# Designing a minibinder against a DUF1311 domain-containing protein

The starting design was an 88-residue minibinder that laid two helices against a DUF1311 domain-containing protein from Campylobacterota. All structures and binding outcomes here came from computational prediction, not from measurement.

Target sequence: MKKFLLLAIVSLAFADMKTSQIVAIDAIIQTYKSRLACLENNEANFCIDKFPLDQRSDTLAKTFAMSFPKAFYASKLQRDIKILEKQKLCFGRAVSEIEAKKCFNQF

Starting design: MSEREERKKKVKEAKKNILKRLAYQFMDGFMRDYEFYYRAYVYAKKKKKKKKKGGEDEEEEIDEEELEKEAKEEIKKIIKKLLKILEE

Computed backbone of the complex, before any changes:
Amino acid sequence: MKKFLLLAIVSLAFADMKTSQIVAIDAIIQTYKSRLACLENNEANFCIDKFPLDQRSDTLAKTFAMSFPKAFYASKLQRDIKILEKQKLCFGRAVSEIEAKKCFNQF
Amino acid sequence: MSEREERKKKVKEAKKNILKRLAYQFMDGFMRDYEFYYRAYVYAKKKKKKKKKGGEDEEEEIDEEELEKEAKEEIKKIIKKLLKILEE
Repeated sequence: MKKFLLLAIVSLAFADMKTSQIVAIDAIIQTYKSRLACLENNEANFCIDKFPLDQRSDTLAKTFAMSFPKAFYASKLQRDIKILEKQKLCFGRAVSEIEAKKCFNQF
Repeated sequence: MSEREERKKKVKEAKKNILKRLAYQFMDGFMRDYEFYYRAYVYAKKKKKKKKKGGEDEEEEIDEEELEKEAKEEIKKIIKKLLKILEE
């Protein structure tokens, strides 16, 4: 009885962690895809302000976009989306905390 | 706190951590591949100088060594600024 209760508690905590990561990854991917579509006809600062994430991340994105051509910011977004999609799949496949922790550092 | 509110807090924290890791990964790659970004910066500056001259007949030779030195200093400033923002 105790052994099964401990395994159930660990399994629920692990599933909750995976879900939180996957939901967060999807939210960032959707924001980055919205920014990419916006960049086709708009300046980078406008697109970042229209589809915000958080203060530090957006300040960093604006600083990068002001320092380099708009196409470089678009390429950075596409690269980040690819990384995030791979991380999402990694978390989806992980069956242990050790495997999930590896997802943070891959890609 | 309800279960839904606790979940939202965990997702918000996960999002913040993911964005921070992406920024560190970018800076690490930027530092490793900075020659690519530095050359792109030099190229963009060359296009701006040609536009400002407005198609003048006289063709001035661009000192690429001086532009490269100038671009390296500007890229260092950009990296320092990005790192400062990241470590806030």

The binder's first helix made most of the contacts. Its Arg7 and Lys10 formed salt bridges with target Asp16, while Val11, Lys15, Ile18 and Leu19 covered the surface around target Ala24 and Ile28. Further along, binder Phe26, Phe30, Phe36 and Tyr37 met an aromatic patch of target Phe64, Phe68 and Phe72. The second helix ran beside the target from Arg56 to Ser67.

Each mutant carried several changes to the binder and was compared with the running best, initially the starting design.

## 1. Positions 19, 22 and 81

Changing Leu19 to Phe, Leu22 to Arg and Lys81 to Tyr gave a mutant predicted to bind far worse. Leu19 had rested against target Ile28, Leu53 and Ser57, Leu22 against target Leu84, and Lys81 against target Thr63. The mutant could not be placed reliably, leaving its contacts unknown. Extra bulk or charge at the leucine sites may have been responsible.

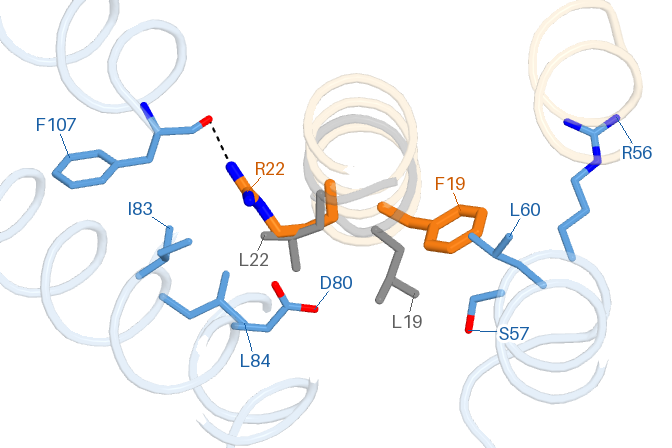
Leu19 to Phe and Leu22 to Arg with target Ser57, Leu60 and Leu84, showing old side chains in gray, new ones in orange and target residues in blue. The close-ups each come from a single predicted structure, whose polar contacts are dashed; the discussion ignores those that don't recur across predictions.

## 2. Positions 7, 19 and 26

Arg7 to Leu, Leu19 to Phe and Phe26 to Tyr were together predicted to bind far worse. Again no trustworthy arrangement emerged. Leucine could not replace Arg7's salt bridge to target Asp16, and tyrosine added a hydroxyl where Phe26 had met target Phe64 and Lys76.

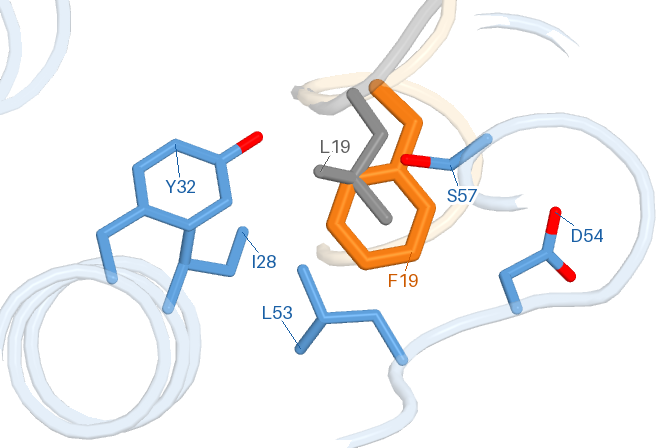
Leu19 to Phe with target Ile28, Tyr32, Leu53 and Ser57.

## 3. Positions 37, 78 and 86

With Tyr37 to Phe, Ile78 to Val and Leu86 to Lys, predicted binding was far worse. Phe37 traded target Phe68 and Phe72 for Phe64, the shorter Val78 only grazed target Ser67 and Phe68, and position 86 lost its backbone hydrogen bond to target Arg56. Both helices seemed to have loosened their hold.

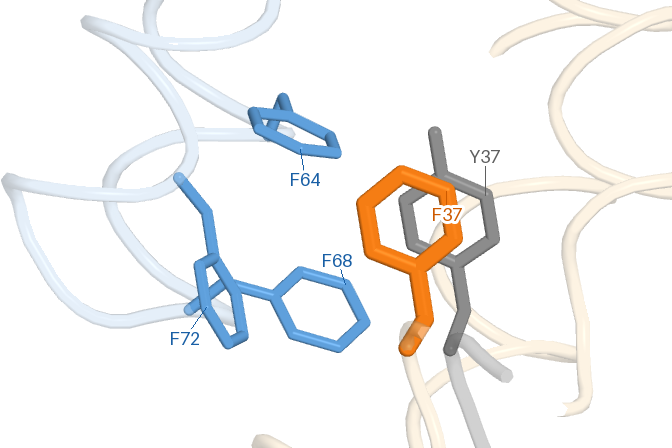
Tyr37 to Phe with target Phe64, Phe68 and Phe72.

## 4. Positions 22, 40 and 78

The mutant with Leu22 to Phe, Ala40 to Asp and Ile78 to Val was predicted to bind worse. Position 22 moved from target Leu84 to Asp80 and Ile83, and Asp40 brought a charge to the edge of target Phe72, both plausibly poor matches. Val78 kept target Ser67 and reached Phe68.

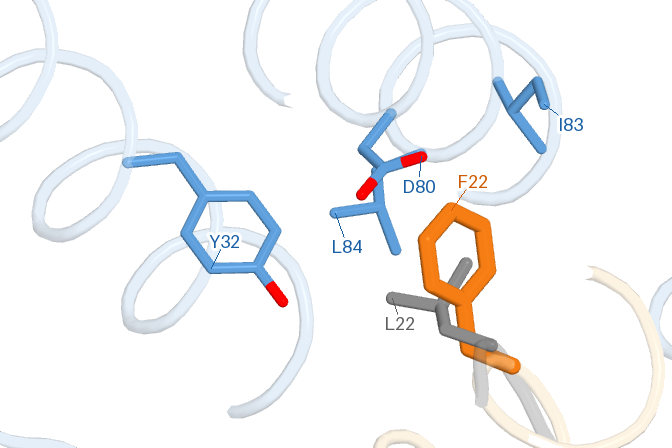
Leu22 to Phe with target Asp80, Ile83 and Leu84.

## 5. Positions 19, 21 and 22

Leu19 to Phe, Arg21 to Tyr and Leu22 to Met led to far worse predicted binding. Arg21 had lain against target Phe104, but the new contacts could not be determined. Each mutant with Phe19 had lacked a dependable placement, suggesting that a ring fitted poorly beside target Ile28 and Leu53, although this change was never made alone.

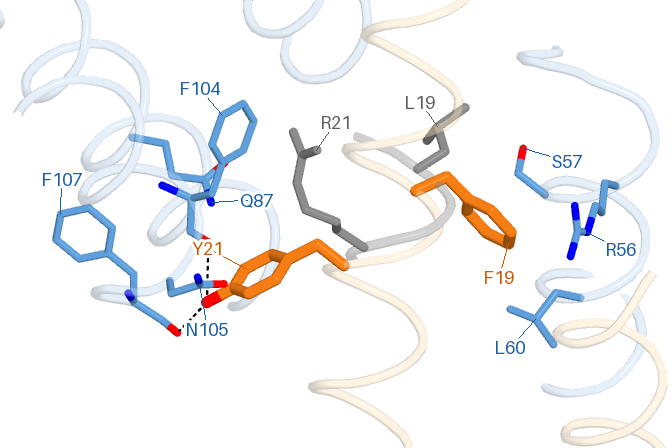
Leu19 to Phe and Arg21 to Tyr with target Ser57, Leu60, Gln87 and Phe104.

## 6. Positions 15 and 19

Combining Lys15 to Arg with Leu19 to Glu was predicted to make binding worse. Arg15 kept target Ile28 but left Ala24 and Ala27. Glu19 still touched target Ile28 and Leu53 and hydrogen-bonded to Ser57, but its charge sat near target Asp54, where repulsion may have outweighed the new bond.

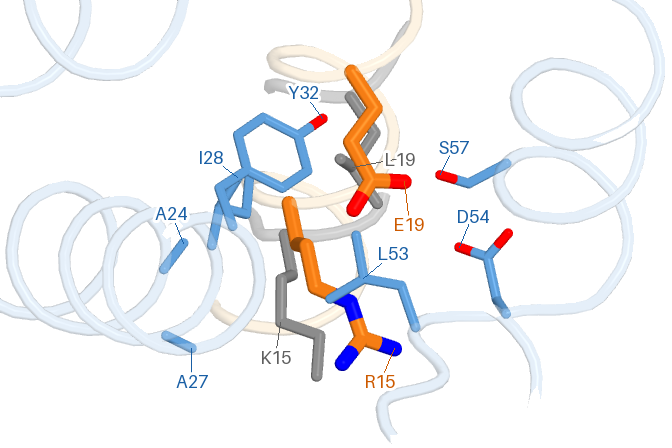
Leu19 to Glu and Lys15 to Arg with target Ala24, Ile28, Leu53, Asp54 and Ser57.

## 7. Positions 14, 82 and 85

After Ala14 to Lys, Leu82 to Phe and Ile85 to Arg, the binder was predicted to bind far worse. Lys14 added target Ser20 to its contacts, and Phe82 added target Phe64. However, Arg85 lost target Leu60 while hydrogen-bonding to Thr63, and binder Tyr37 left target Phe72. The larger side chains may have disturbed the hydrophobic fit around target Leu60.

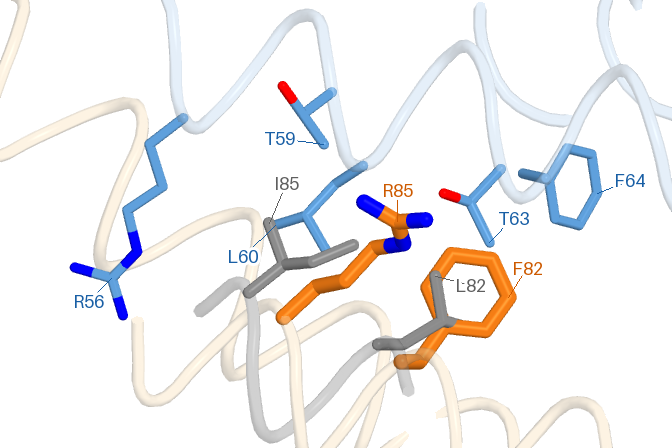
Ile85 to Arg and Leu82 to Phe with target Thr59, Leu60, Thr63 and Phe64.

## 8. Positions 15, 20, 37 and 78

Lys15 to Tyr, Lys20 to Asp, Tyr37 to Phe and Ile78 to His produced a mutant predicted to bind worse. Several contacts looked favorable: Asp20 replaced a like-charge pairing with a salt bridge to target Arg56, Tyr15 hydrogen-bonded to the backbone of target Leu53, and His78 to target Ser67. Perhaps it mattered more that Tyr15 left target Ala24 and Phe37 left target Phe72.

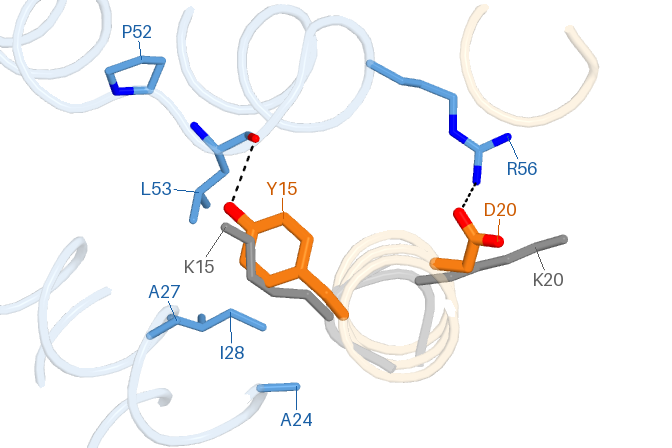
Lys15 to Tyr and Lys20 to Asp with target Ala24, Ile28, Leu53 and Arg56.

## 9. Positions 15, 22, 25 and 86

Predicted binding was worse with Lys15 to Arg, Leu22 to Tyr, Gln25 to Glu and Leu86 to Val. Arg15 left target Ala24 and Ala27 and bonded to the backbone of target Leu53. Tyr22 lost target Leu84 and only brushed Asp80, while Glu25 remained peripheral. Val86 gained target Leu60, apparently too little to compensate.

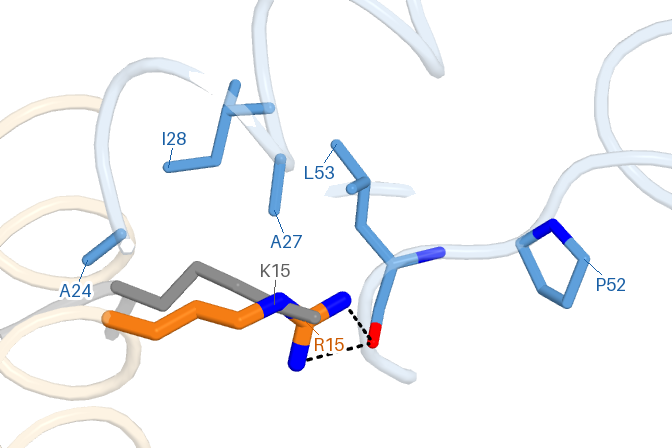
Lys15 to Arg with target Ala24, Ala27, Ile28 and Leu53.

## 10. Positions 6 and 15

The mutant with Glu6 to Met and Lys15 to Ile was predicted to bind better and became the running best. Position 6 stayed clear of the target. Ile15 gave up target Ala27 but held both Ala24 and Ile28, which neither arginine nor tyrosine had done. A compact, uncharged side chain probably suited this nonpolar surface, though Met6 could have helped indirectly.

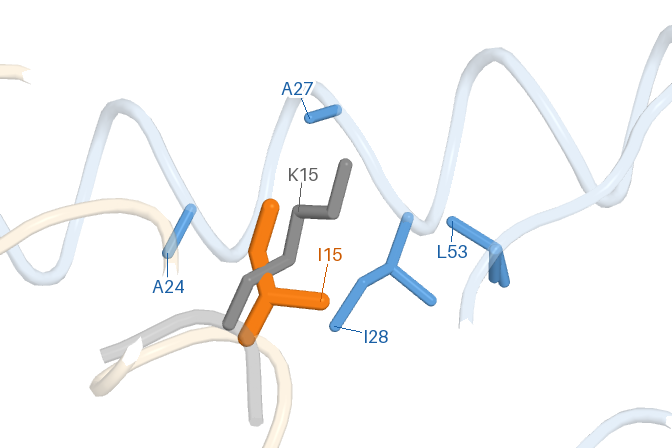
Lys15 to Ile with target Ala24, Ala27 and Ile28.

## 11. Positions 23 and 37

Adding Ala23 to Met and Tyr37 to Trp gave worse predicted binding. Met23 reached target Leu60 and Lys76, where alanine had only skimmed Leu60. Trp37 kept target Phe72 but lost Phe68. Like phenylalanine, it failed to span both rings as tyrosine had, a possible reason for the decline.

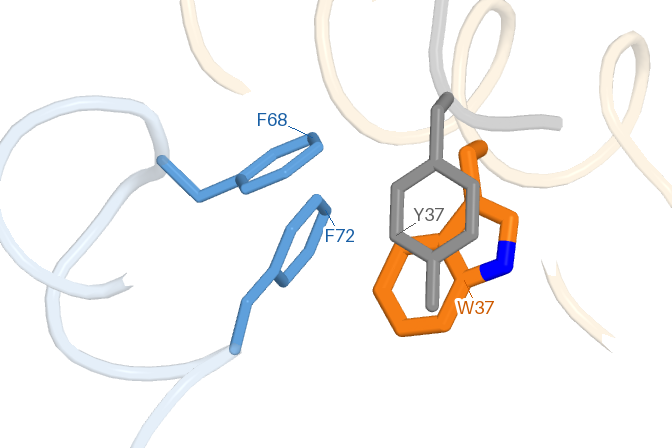
Tyr37 to Trp with target Phe68 and Phe72.

## 12. Positions 14, 23 and 40

Ala14 to Arg, Ala23 to Met and Ala40 to Val were jointly predicted to bind worse. Arg14 hydrogen-bonded to target Gln21, Met23 lay against target Lys76 rather than Leu60, and Val40 kept target Phe72. The cost may have arisen elsewhere, since binder Arg7 lost its salt bridge and binder Tyr37 lost target Phe68.

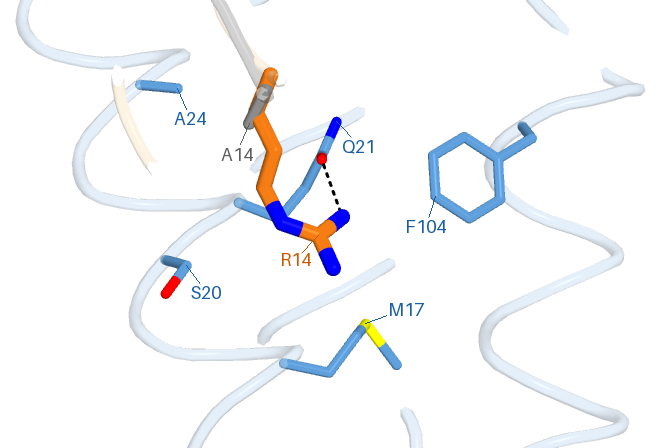
Ala14 to Arg with target Ser20, Gln21 and Ala24.

## 13. Positions 21 and 25

With Arg21 to Ile and Gln25 to Trp, the binder was predicted to bind worse. Ile21 retained target Phe104, and Trp25 covered target Ile83, Phe104 and Phe107, where glutamine had made only glancing contact. The contacts did not explain this result.

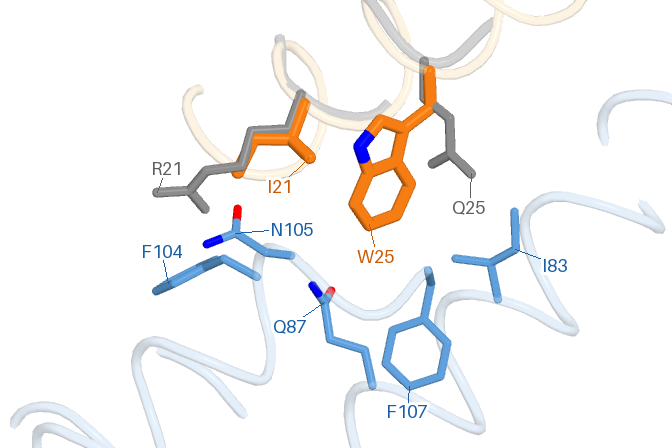
Gln25 to Trp and Arg21 to Ile with target Ile83, Phe104 and Phe107.

## 14. Positions 15 and 16

Changing Ile15 to Leu and Lys16 to Tyr made predicted binding worse. Tyr16 gained a hydrogen bond to target Arg56, but Leu15 lost target Ala24, keeping only Ile28, and binder Tyr37 slipped off target Phe68. This suggested that shape mattered at position 15 as well as hydrophobicity.

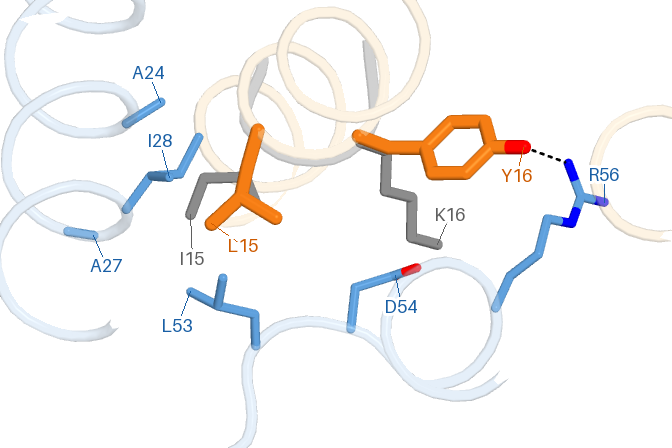
Ile15 to Leu and Lys16 to Tyr with target Ala24, Ile28, Asp54 and Arg56.

## 15. Positions 17, 44, 45 and 75

Asn17 to Val, Ala44 to Gln, Lys45 to Leu and Ile75 to Met gave a mutant predicted to bind better, and it took over as the running best. Gln44 settled against target Pro69, which alanine had scarcely reached, and Met75 kept target Phe68. Val17 and Leu45 made no lasting contact. Binder Tyr37 gained target Phe64 and binder Tyr41 gained target Phe68, so fuller coverage of the aromatic patch was a plausible explanation.

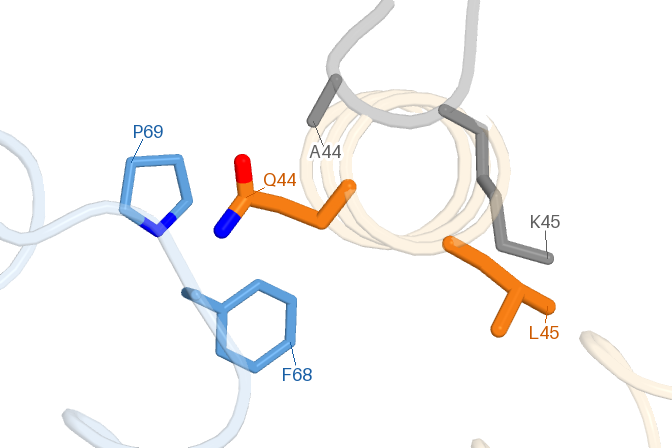
Ala44 to Gln and Lys45 to Leu with target Phe68 and Pro69.

## 16. Positions 11, 14 and 25

The combination of Val11 to Ser, Ala14 to His and Gln25 to Trp was predicted to bind worse. The small, polar Ser11 largely withdrew from target Ser20, Val23 and Ala24, and binder Lys10 lost its salt bridge to target Asp16. Trp25 leaned on target Phe107 instead of hydrogen-bonding to its backbone. A new hydrogen bond from His14 to target Gln21 apparently could not offset these losses.

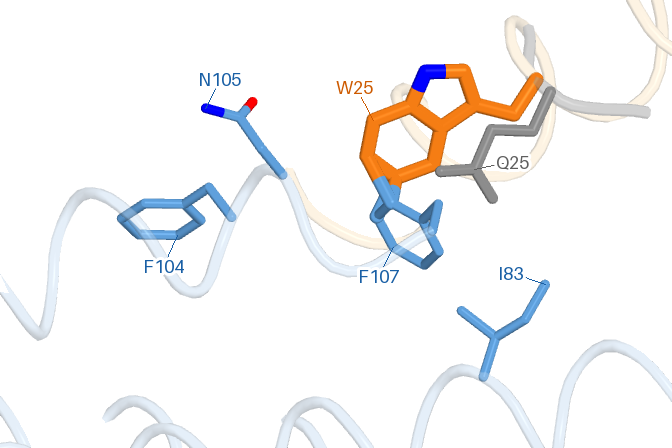
Gln25 to Trp with target Ile83, Phe104 and Phe107.

## 17. Positions 23, 25 and 82

With Ala23 to Met, Gln25 to Arg and Leu82 to Met, predicted binding was better, and this mutant became the running best. Met23 lay across target Arg56, Ser57 and Leu60. Arg25 exchanged the backbone bond to target Phe107 for contact with Ile83, and Met82 kept target Leu60 and Thr63. Met23 had pointed toward target Lys76 in the mutants that fared worse, so any benefit probably depended on its surroundings.

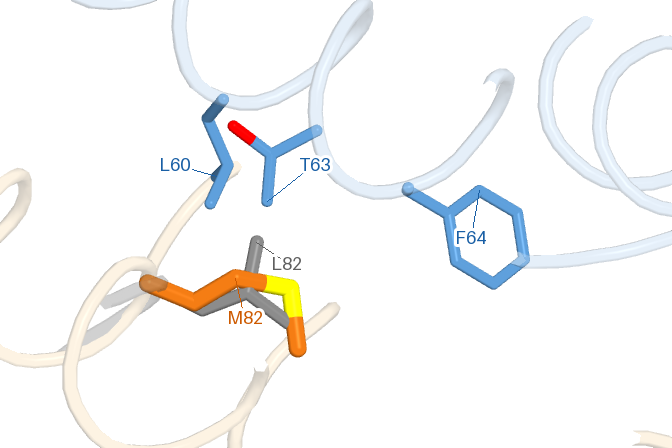
Leu82 to Met with target Leu60, Thr63 and Phe64.

## 18. Positions 7 and 14

Arg7 to Lys and Ala14 to Arg left predicted binding about the same, and the running best was retained. Lys7 lost the salt bridge to target Asp16 despite keeping a positive charge. Arg14 reached target Met17, Ser20 and Gln21, hydrogen-bonding to the last. The loss and gain may have cancelled.

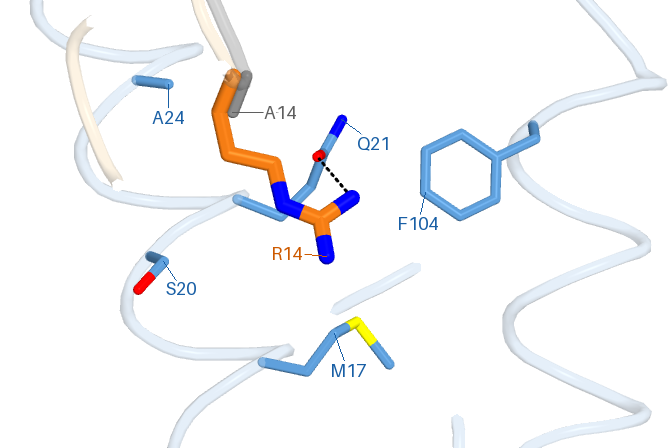
Ala14 to Arg with target Met17, Ser20 and Gln21.

## The final design

Mutant 17 was the best overall, with a confidently modelled interface and far better predicted binding than the starting design. It combined the changes from mutants 10, 15 and 17.

Final design: MSEREMRKKKVKEAIKVILKRLMYRFMDGFMRDYEFYYRAYVYQLKKKKKKKKGGEDEEEEIDEEELEKEAKEEMKKIIKKMLKILEE

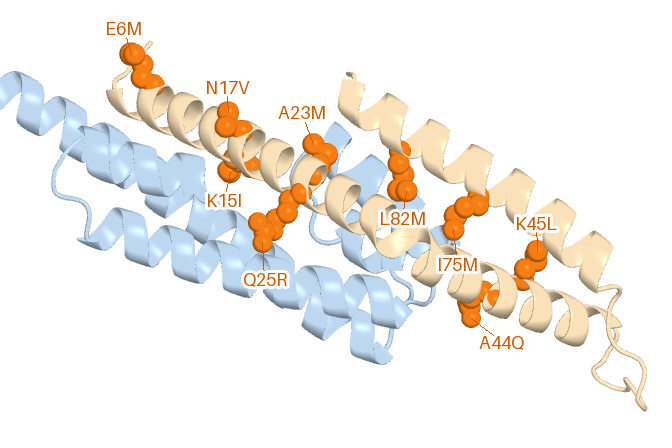
The final complex, with the target in pale blue, the binder in pale orange and side chains that differ from the start as orange spheres.

## What this target wanted from a binder

The predictions favored closely fitting nonpolar side chains along the binder's first helix: Val11, Ile15, Ile18 and Leu19 around target Ala24 and Ile28, Leu22 against target Leu84, and, in the right setting, Met23 by target Leu60. Binder Arg7 and Lys10 supplied positive charge opposite target Asp16.

The target's aromatic patch was best matched by binder Phe26, Phe30, Phe36, Tyr37 and Tyr41, with Gln44 and Met75 at its edge. On the second helix, the predictions favored Ile78 beside target Ser67, and Met82 and Ile85 over target Leu60, with backbone hydrogen bonds to target Arg56 near the binder's end.

Changes were never tested singly, so the warnings remained inferences. Mutants were predicted to bind worse whenever they replaced Leu19, Leu22, Tyr37 or Ile78, or carried Trp25 or Arg85, with Phe19 the strongest warning. New hydrogen bonds and salt bridges generally did not improve predicted binding when existing nonpolar contacts were lost.